# Antibody Fv mutations at the Toprim domain of DnaG primase

A tyrosine on an exposed β-strand, next to an aspartate, marked the centre of the site on the target, the Toprim domain of DNA primase DnaG from Caldivirga maquilingensis. Nothing here was measured: the structures were predicted, and every statement about binding was inferred from them.

Target sequence: DTVIIVEGRADVVNLIKHGYRNVIAIEGASGGIPKTVIELSRRKTTIAFTDGDRGGEMILRELLKVADIDYIARAPP

Starting antibody Fv: VH: QVQLQESGPGLVKPSQTLSLTCSFSGFFNGMEVGRLGWIRQPSGKGLEWLAHIDREDDKYYNPSLKSRLTISKDTSKNQVSLKITSVTAADTAVYFCARIGITRRVVKSWGQGTLVTVSS VL: DIQMTQSTSSLSASVGDRVTITCRASQSIGNYVNWYQQKPGKAVKLLIYWANNLQSGVPSRFSGSGSGTDYTLTISSLQQEDFATYFCQQDYSDSVTFGQGTKLEIK

Modelled complex:
């Protein structure tokens, strides 16, 4: 019921190691926010988990333009 | 799983302030909300949107009730609160905490609701 | 405010029937209508968002349609668990409003 959206594959691996299962990376570099992420955000509880730095905030702002993000968690800087 | 849990007083006397709290707990501590709000349903009646608050702390109120409503959040406690001042019997209702879509105002999920009765 | 009208307050149907519940907006709302199911003692559930998109976990017998001011929720083959009250809601404007509800009674 809950999906965690992260910036990249390293973040996915890290969260899986900590016991989270429904983690999806947005891959970020080209192509924008994936359509599948946008569609999932409308149907499920979604948490955007981003780095606490400027890059993470920029990605978060792009996510918020197109996806229905329910909660936002920031990794410590 | 992130869970929504309403907390309210059960019984409030007329002219007092009704205070409600929605707690959301789950994967991470200190989460910001995208958009969370309150909807009520008086007994045997329809649903009435009350207020919501977003990540940027912008607050939106039902215009007919705006002078009596205050919504606020405490991100460190994962809580969103609603106050309704000067209550009357007309404020007796089940109050729901609600997750609201941030690109539109779809109510994506609802709490179980908490009954508040206004009575002498 | 945009008024949402569900002209039928109560509807009776049998298991297996095709049921249609209607909702009319006081102005055109660009397909920004959502449908919810409320059962006694249970949390309200989103069924359909933005006129015709099925929410995750909702059975495929539920569908939505409509445009402009007129919208419908359809249950293609009514099941016992579909006994509930159904509400439409517009999210076209910042002043969100709900229909009054249609109670579906299975007989």

Binder residues are labelled HC (heavy chain) or LC (light chain), and unlabelled residues belong to the target. Numbering is sequential along each chain. Each mutant was built on and compared with the best design so far, called the template.

In the starting model, CDR-H1 formed backbone hydrogen bonds with Asp70 and Ile72, on either side of Tyr71. CDR-H3 met Asp68 and Asp70, while the light chain lay against Arg42 and Arg43.

## HC G34A

HC Gly34 in CDR-H1 shared a backbone hydrogen bond with Asp70. With alanine in its place, predicted affinity rose sharply. The bond persisted and the residue now also rested against Asp70, while HC Arg99 gained a hydrogen bond to Tyr71. The methyl group probably filled a small gap and restrained the backbone. This mutant became the template.

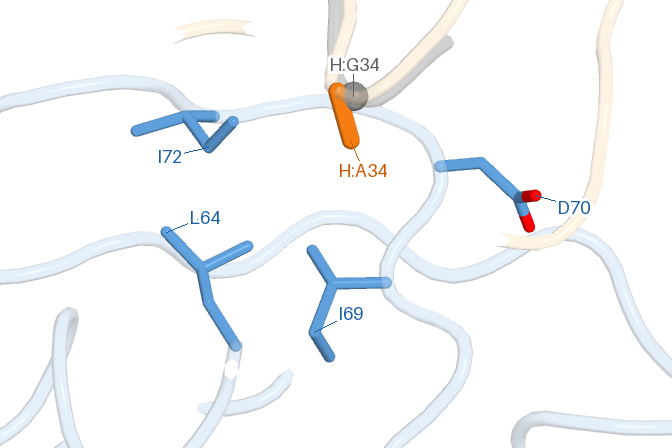
HC G34A, with the old residue in gray, the new one in orange, and target Leu64, Ile69, Asp70 and Ile72 in blue. Here and below, any dashes link polar atoms that lie close in one sampled model; the description keeps to bonds found in a majority of the models.

## HC R55Y

In CDR-H2, HC Arg55 formed a salt bridge with Glu57 and touched Ile72, close to Arg74. The tyrosine mutant was a better predicted binder and was carried forward. Its ring lay against Leu60 and Ile72. Covering these hydrophobic residues and relieving repulsion from Arg74 apparently outweighed the lost salt bridge.

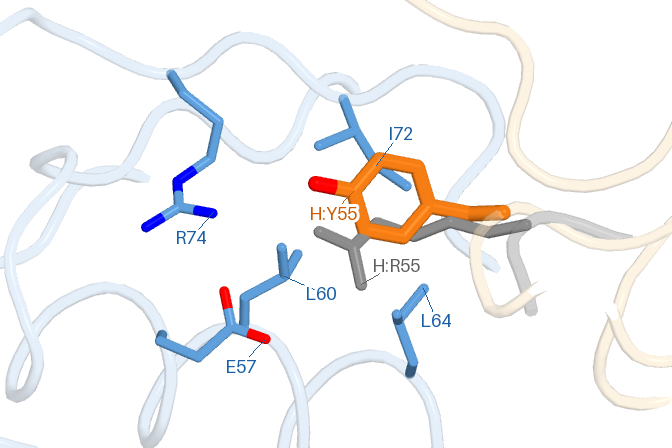
HC R55Y with Glu57, Leu60, Ile72 and Arg74.

## HC R99W

HC Arg99 in CDR-H3 lay against Asp70 and Tyr71, forming a salt bridge with the former and a hydrogen bond with the latter. Tryptophan was strongly disfavored by the calculation and was discarded. The mutant could not be placed reliably on the target, perhaps because the rigid indole did not fit.

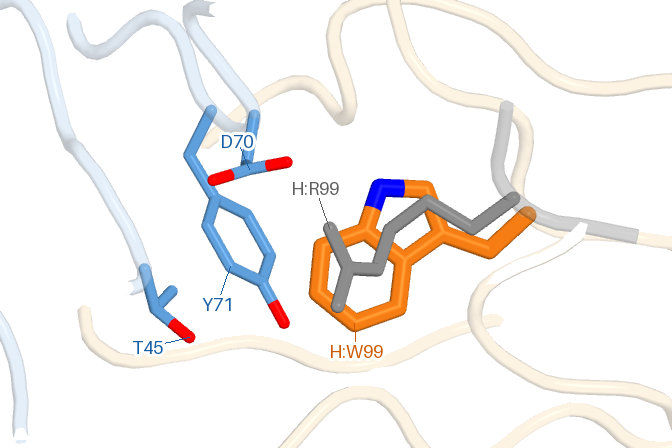
HC R99W with Thr45, Asp70 and Tyr71.

## HC Y55N and LC Y49V

HC Tyr55 covered Leu60 and Ile72, whereas framework residue LC Tyr49 only grazed Arg42 and Arg43. The double mutant was expected to be a much weaker binder and was not kept. HC Asn55 retained only Ile72, and LC Val49 made no consistent contact. Removing either ring could have reduced the buried surface, and their effects were not separated.

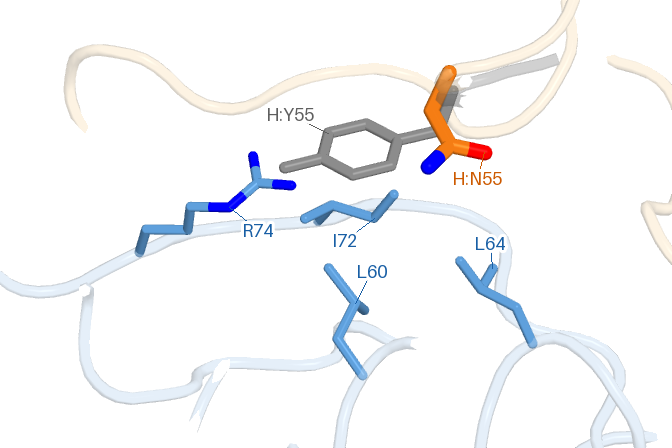
HC Y55N with Leu60, Leu64, Ile72 and Arg74.

## HC R99N

Asparagine replaced HC Arg99, the partner of Asp70 and Tyr71. Predicted affinity was essentially unchanged, and the template stood. HC Asn99 touched both residues and kept the Tyr71 hydrogen bond, while HC Phe27 gained contacts with Ile4 and Tyr20. The salt bridge to Asp70 therefore seemed dispensable, or its loss was offset elsewhere.

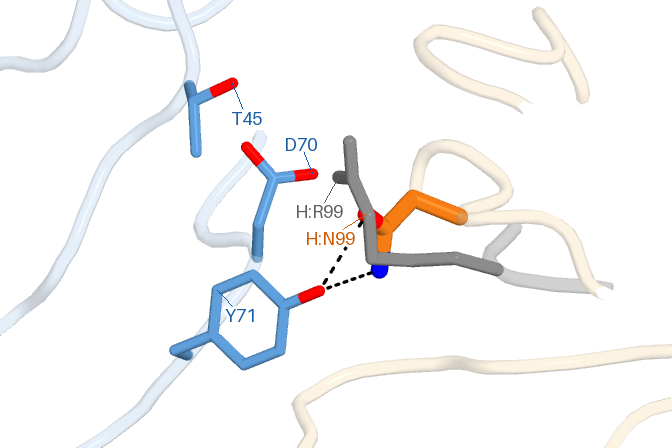
HC R99N with Thr45, Asp70 and Tyr71.

## HC F27Y

HC Phe27 in CDR-H1 rested on Ile47. The tyrosine mutant scored about level with the template and was not adopted. Its ring stayed on Ile47, and a hydrogen bond formed with Thr2. That bond may have done little more than replace one to water.

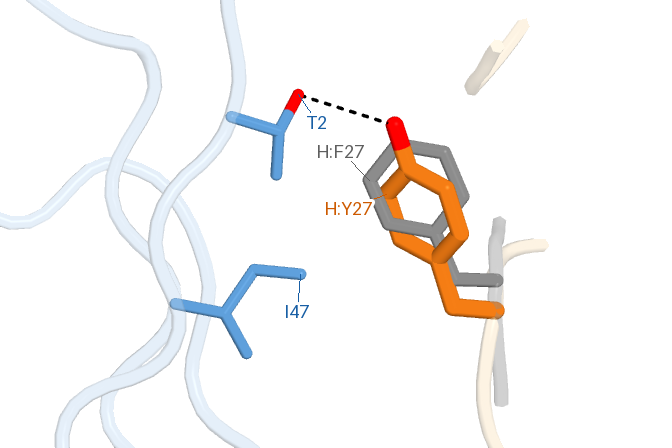
HC F27Y with Thr2 and Ile47.

## HC Y55F

This mutation removed the hydroxyl from HC Tyr55, which contacted Leu60 and Ile72. Predicted affinity fell, so tyrosine was retained. Phenylalanine kept Ile72 but touched Leu64 instead of Leu60. The hydroxyl may have helped orient the ring, although no hydrogen bond from it to the target was seen.

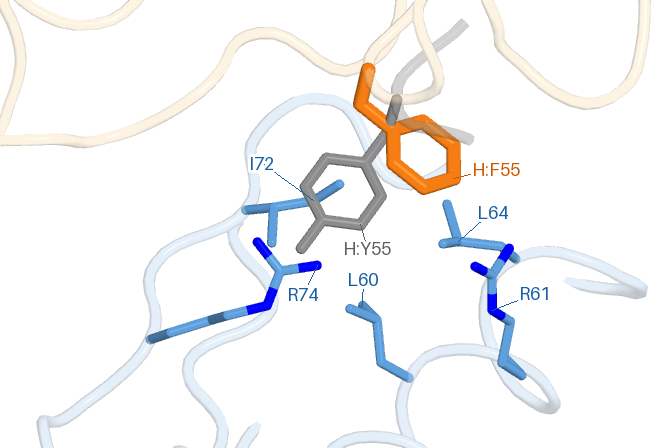
HC Y55F with Leu60, Arg61, Leu64 and Ile72.

## HC G30M and LC Y49S

HC Gly30 in CDR-H1 made marginal contact with Ile72, as did LC Tyr49 with Arg42 and Arg43. Together, the mutations gave a poorer predicted binder, which was set aside. The Fv shifted, with HC Met30 against Tyr71 and LC Ser49 brushing Asp68. HC Val2 lost Tyr71, HC Phe27 lost Ile47 and HC Phe28 lost Tyr20. This disturbed packing was a plausible cause, but could not be assigned to either mutation.

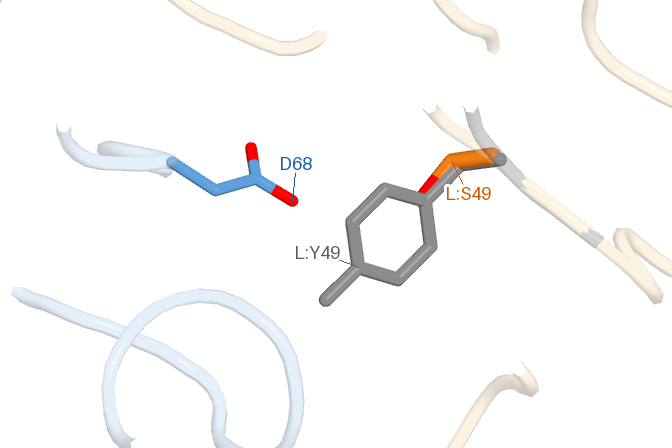
LC Y49S near Asp68, with the old binder superimposed on the new pose.

## HC K108R

HC Lys108 in CDR-H3 formed salt bridges with Asp68 and Asp70. The calculation disfavored arginine, and lysine stayed. HC Arg108 paired only with Asp68, suggesting that the compact ammonium group fitted between the carboxylates better than a broad guanidinium of equal charge.

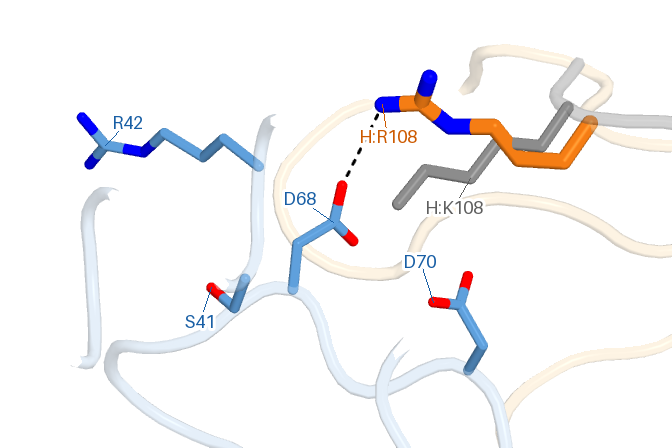
HC K108R with Ser41, Arg42, Asp68 and Asp70.

## HC V33W

HC Val33 in CDR-H1 sat against Tyr71. The tryptophan mutant was a far poorer predicted binder and was dropped. No dependable binding geometry emerged. Because the neighbouring binder residues both paired with the target backbone, a large ring here may have forced the chains apart.

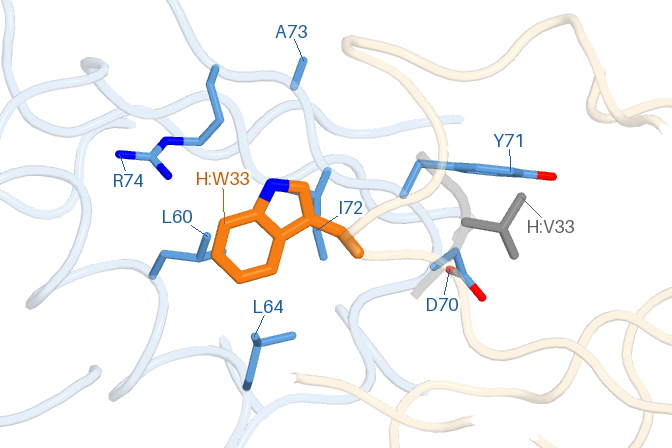
HC V33W superimposed on the template's pose, with Asp70, Tyr71, Ile72 and nearby residues.

## HC A34K and HC K108R

HC Ala34 touched Asp70 and bonded to its backbone, while HC Lys108 bridged Asp68 and Asp70. Predicted affinity fell steeply, and neither mutation was kept. HC Lys34 preserved the backbone bond and extended across Leu64, Ile69 and Ile72. HC Arg108 bonded to the Arg42 backbone but again lacked the Asp70 salt bridge. A charge among hydrophobic residues probably added to the cost already seen for HC K108R.

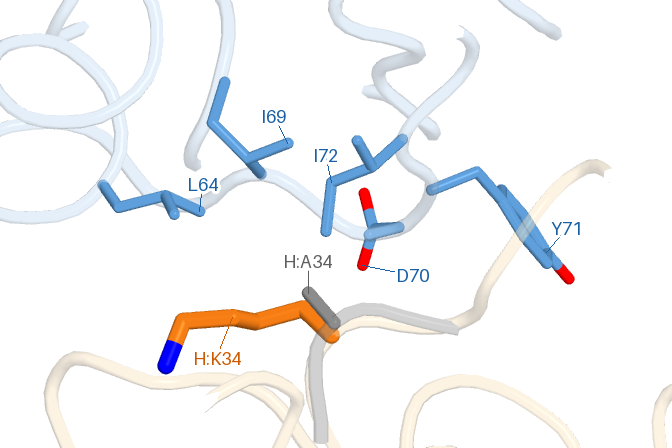
HC A34K in the double mutant, with Leu64, Ile69, Asp70 and Ile72.

## HC A34K

Lysine replaced HC Ala34, beside Asp70, with no accompanying mutation. This mutant scored far below the template in the calculation and was rejected. The lysine again reached Leu64, Ile69 and Ile72, and HC Ile102 lost its contact with Leu64. HC A34K alone thus sufficed for a large predicted loss, probably through crowding and burial of an unpaired charge.

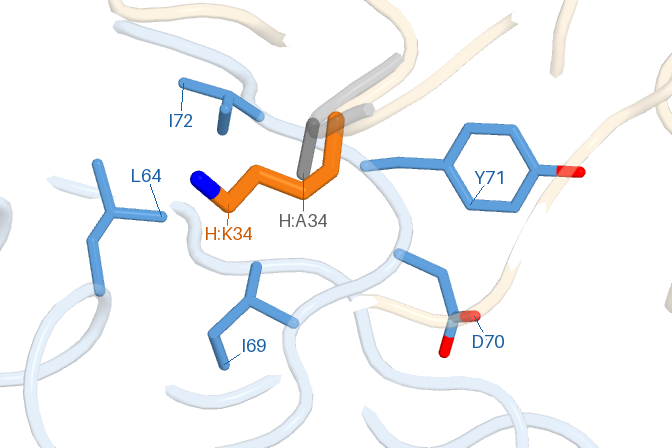
HC A34K with Leu64, Ile69, Asp70, Tyr71 and Ile72.

## HC I102Y

HC Ile102 in CDR-H3 contacted Leu64, Asp68 and Ile69, and its backbone hydrogen-bonded to Asp68. The calculation showed no clear preference for tyrosine, leaving the template unchanged. HC Tyr102 kept the Leu64 contact and the backbone bond, which may have been the features that mattered here.

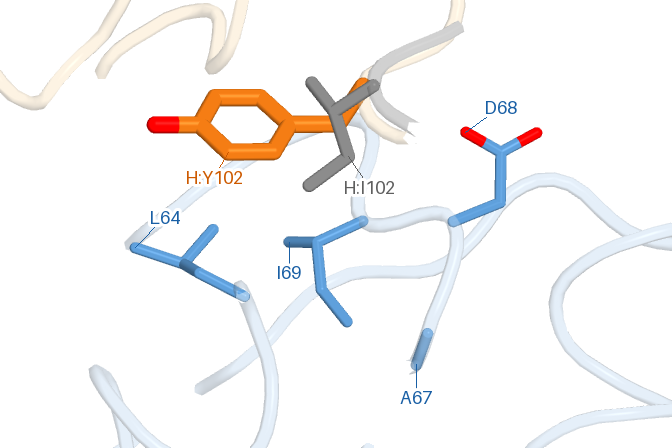
HC I102Y with Leu64, Ala67, Asp68 and Ile69.

## HC F27L and HC G101H

HC Phe27 lay on Ile47, and HC Gly101 in CDR-H3 scarcely reached Asp68. The pair of mutations was heavily disfavored by the calculation and went no further. HC Leu27 had no stable contact. HC His101 pressed against Asp68, while HC Ile102 lost its packing and backbone bond there. Either the lost aromatic contact or a displaced CDR-H3 could have been responsible.

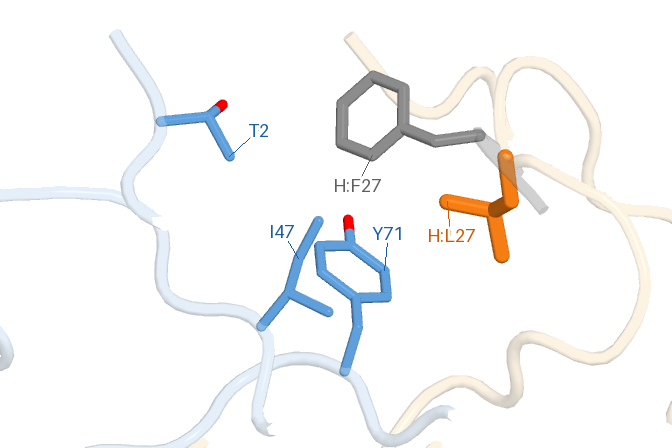
HC F27L with Thr2, Ile47 and Tyr71.

## HC I102V

Valine shortened HC Ile102, which touched Leu64, Asp68 and Ile69. Predicted affinity hardly moved, and isoleucine remained. HC Val102 still met Leu64 and Asp68 and preserved the backbone bond. As with tyrosine, side-chain size seemed secondary to keeping that bond and reaching Leu64.

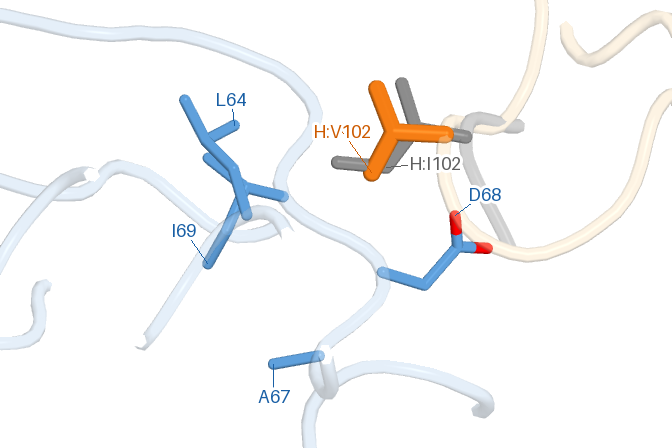
HC I102V with Leu64, Ala67, Asp68 and Ile69.

## HC R99N and LC Q55R

HC Arg99 engaged Asp70 and Tyr71, whereas LC Gln55 in CDR-L2 had no persistent target contact in the template. The double mutant was expected to be a stronger binder and became the new template. HC Asn99 hydrogen-bonded to Asp70. LC Arg55 lay along Arg43 and Lys44, bonding to Thr45 and to the backbone of Arg42, Arg43 and Lys44.

Since HC R99N alone had been neutral, the gain probably came from LC Q55R, although it may have depended on the pairing. A target helix ended here, and the free carbonyls at a helix C-terminus generally suit a positively charged hydrogen-bond donor.

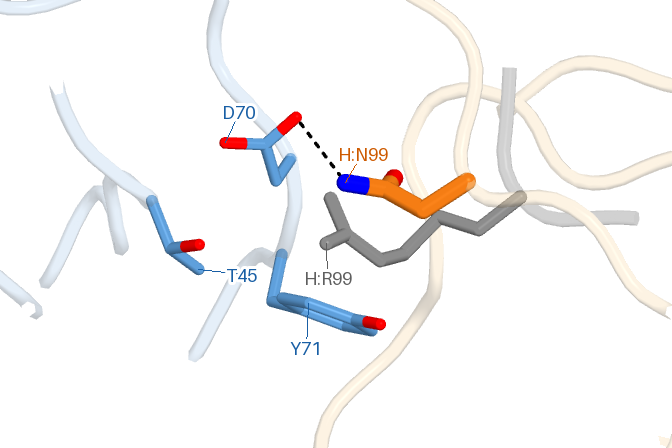
HC R99N in the double mutant, with Thr45, Asp70 and Tyr71.

## HC A34N and HC G101N

HC Ala34 lay against Asp70, and HC Gly101 lightly touched Asp68. With asparagine at both positions, predicted affinity fell markedly, and the template was retained. HC Asn34 added contact with Leu64 and a bond to the Ile69 backbone, while HC Asn101 met Asp68 and bonded to Asp70. However, HC Ile102 lost Leu64 and HC Thr103 lost its packing against Asp68. Added bulk at either position may have unseated CDR-H3.

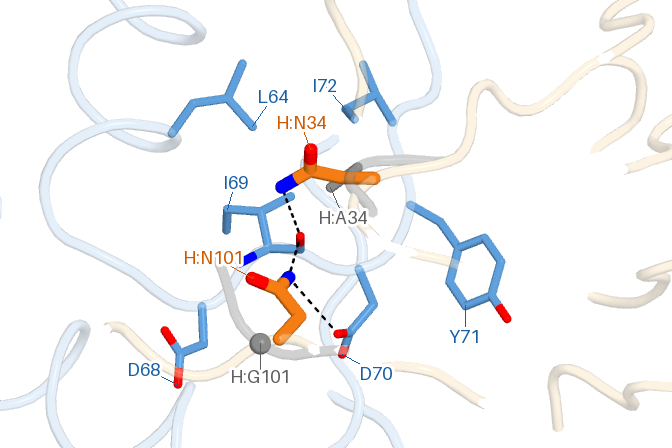
HC A34N and HC G101N with Leu64, Asp68, Ile69 and Asp70.

## HC G101K

Lysine replaced HC Gly101, which only skirted Asp68. The mutant was a much poorer predicted binder and was not kept. HC Lys101 formed a salt bridge with Asp68 and a hydrogen bond to the Arg42 backbone, while LC Arg55 lost its bond to the Lys44 backbone. These contacts did not explain so large a loss. Every mutant that replaced this glycine fared badly, so the loop may have needed its small size or backbone freedom.

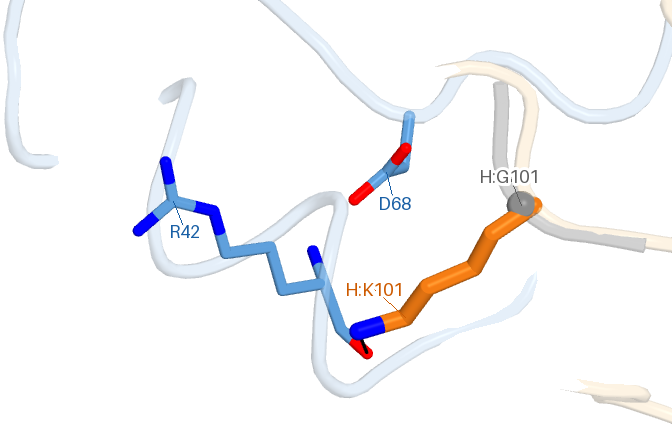
HC G101K with Arg42 and Asp68.

## HC G34A, HC R55Y, HC R99N and LC Q55R combined

The best design overall carried these four mutations. Its interface was modelled with confidence, and it was expected to be a far stronger binder than the starting Fv.

Final sequence: VH: QVQLQESGPGLVKPSQTLSLTCSFSGFFNGMEVARLGWIRQPSGKGLEWLAHIDYEDDKYYNPSLKSRLTISKDTSKNQVSLKITSVTAADTAVYFCANIGITRRVVKSWGQGTLVTVSS VL: DIQMTQSTSSLSASVGDRVTITCRASQSIGNYVNWYQQKPGKAVKLLIYWANNLRSGVPSRFSGSGSGTDYTLTISSLQQEDFATYFCQQDYSDSVTFGQGTKLEIK

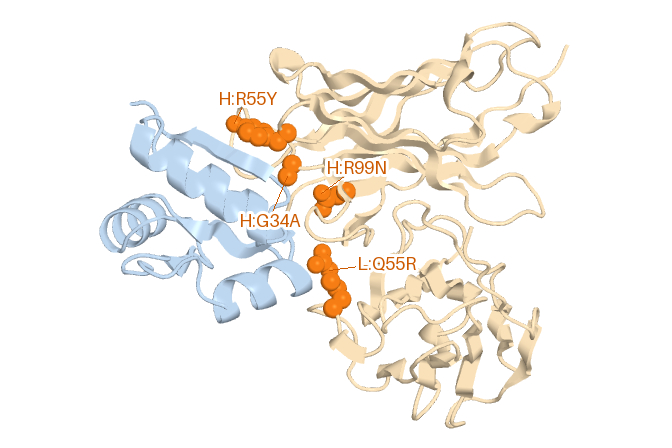
The final complex, with the target in pale blue, the binder in pale orange and side chains differing from the start as orange spheres.

## What the predictions favored

The modelled interface rested on backbone pairing of HC Glu32 and HC Ala34 with Ile72 and Asp70. Beside it, HC Val2, HC Phe24, HC Met31 and HC Val33 surrounded Tyr71, and HC Phe27 and HC Phe28 covered Ile4, Tyr20 and Ile47. The predictions favored compact residues along the paired strand, with valine at HC 33 and alanine at HC 34, and tyrosine at HC 55 over Leu60, Leu64 and Ile72.

On the polar side, they favored glycine at HC 101, lysine at HC 108 beside Asp68 and Asp70, and arginine at LC 55 against the helix end, tested together with asparagine at HC 99. There was latitude at HC 27 (phenylalanine or tyrosine), HC 99 (arginine or asparagine) and HC 102 (isoleucine, valine or tyrosine).

The calculations argued against tryptophan at HC 33 or HC 99, lysine at HC 34 and replacement of HC Gly101, and even against the conservative HC Y55F and HC K108R. Near the paired strand and Asp68, extra contacts from larger side chains did not bring higher predicted affinity.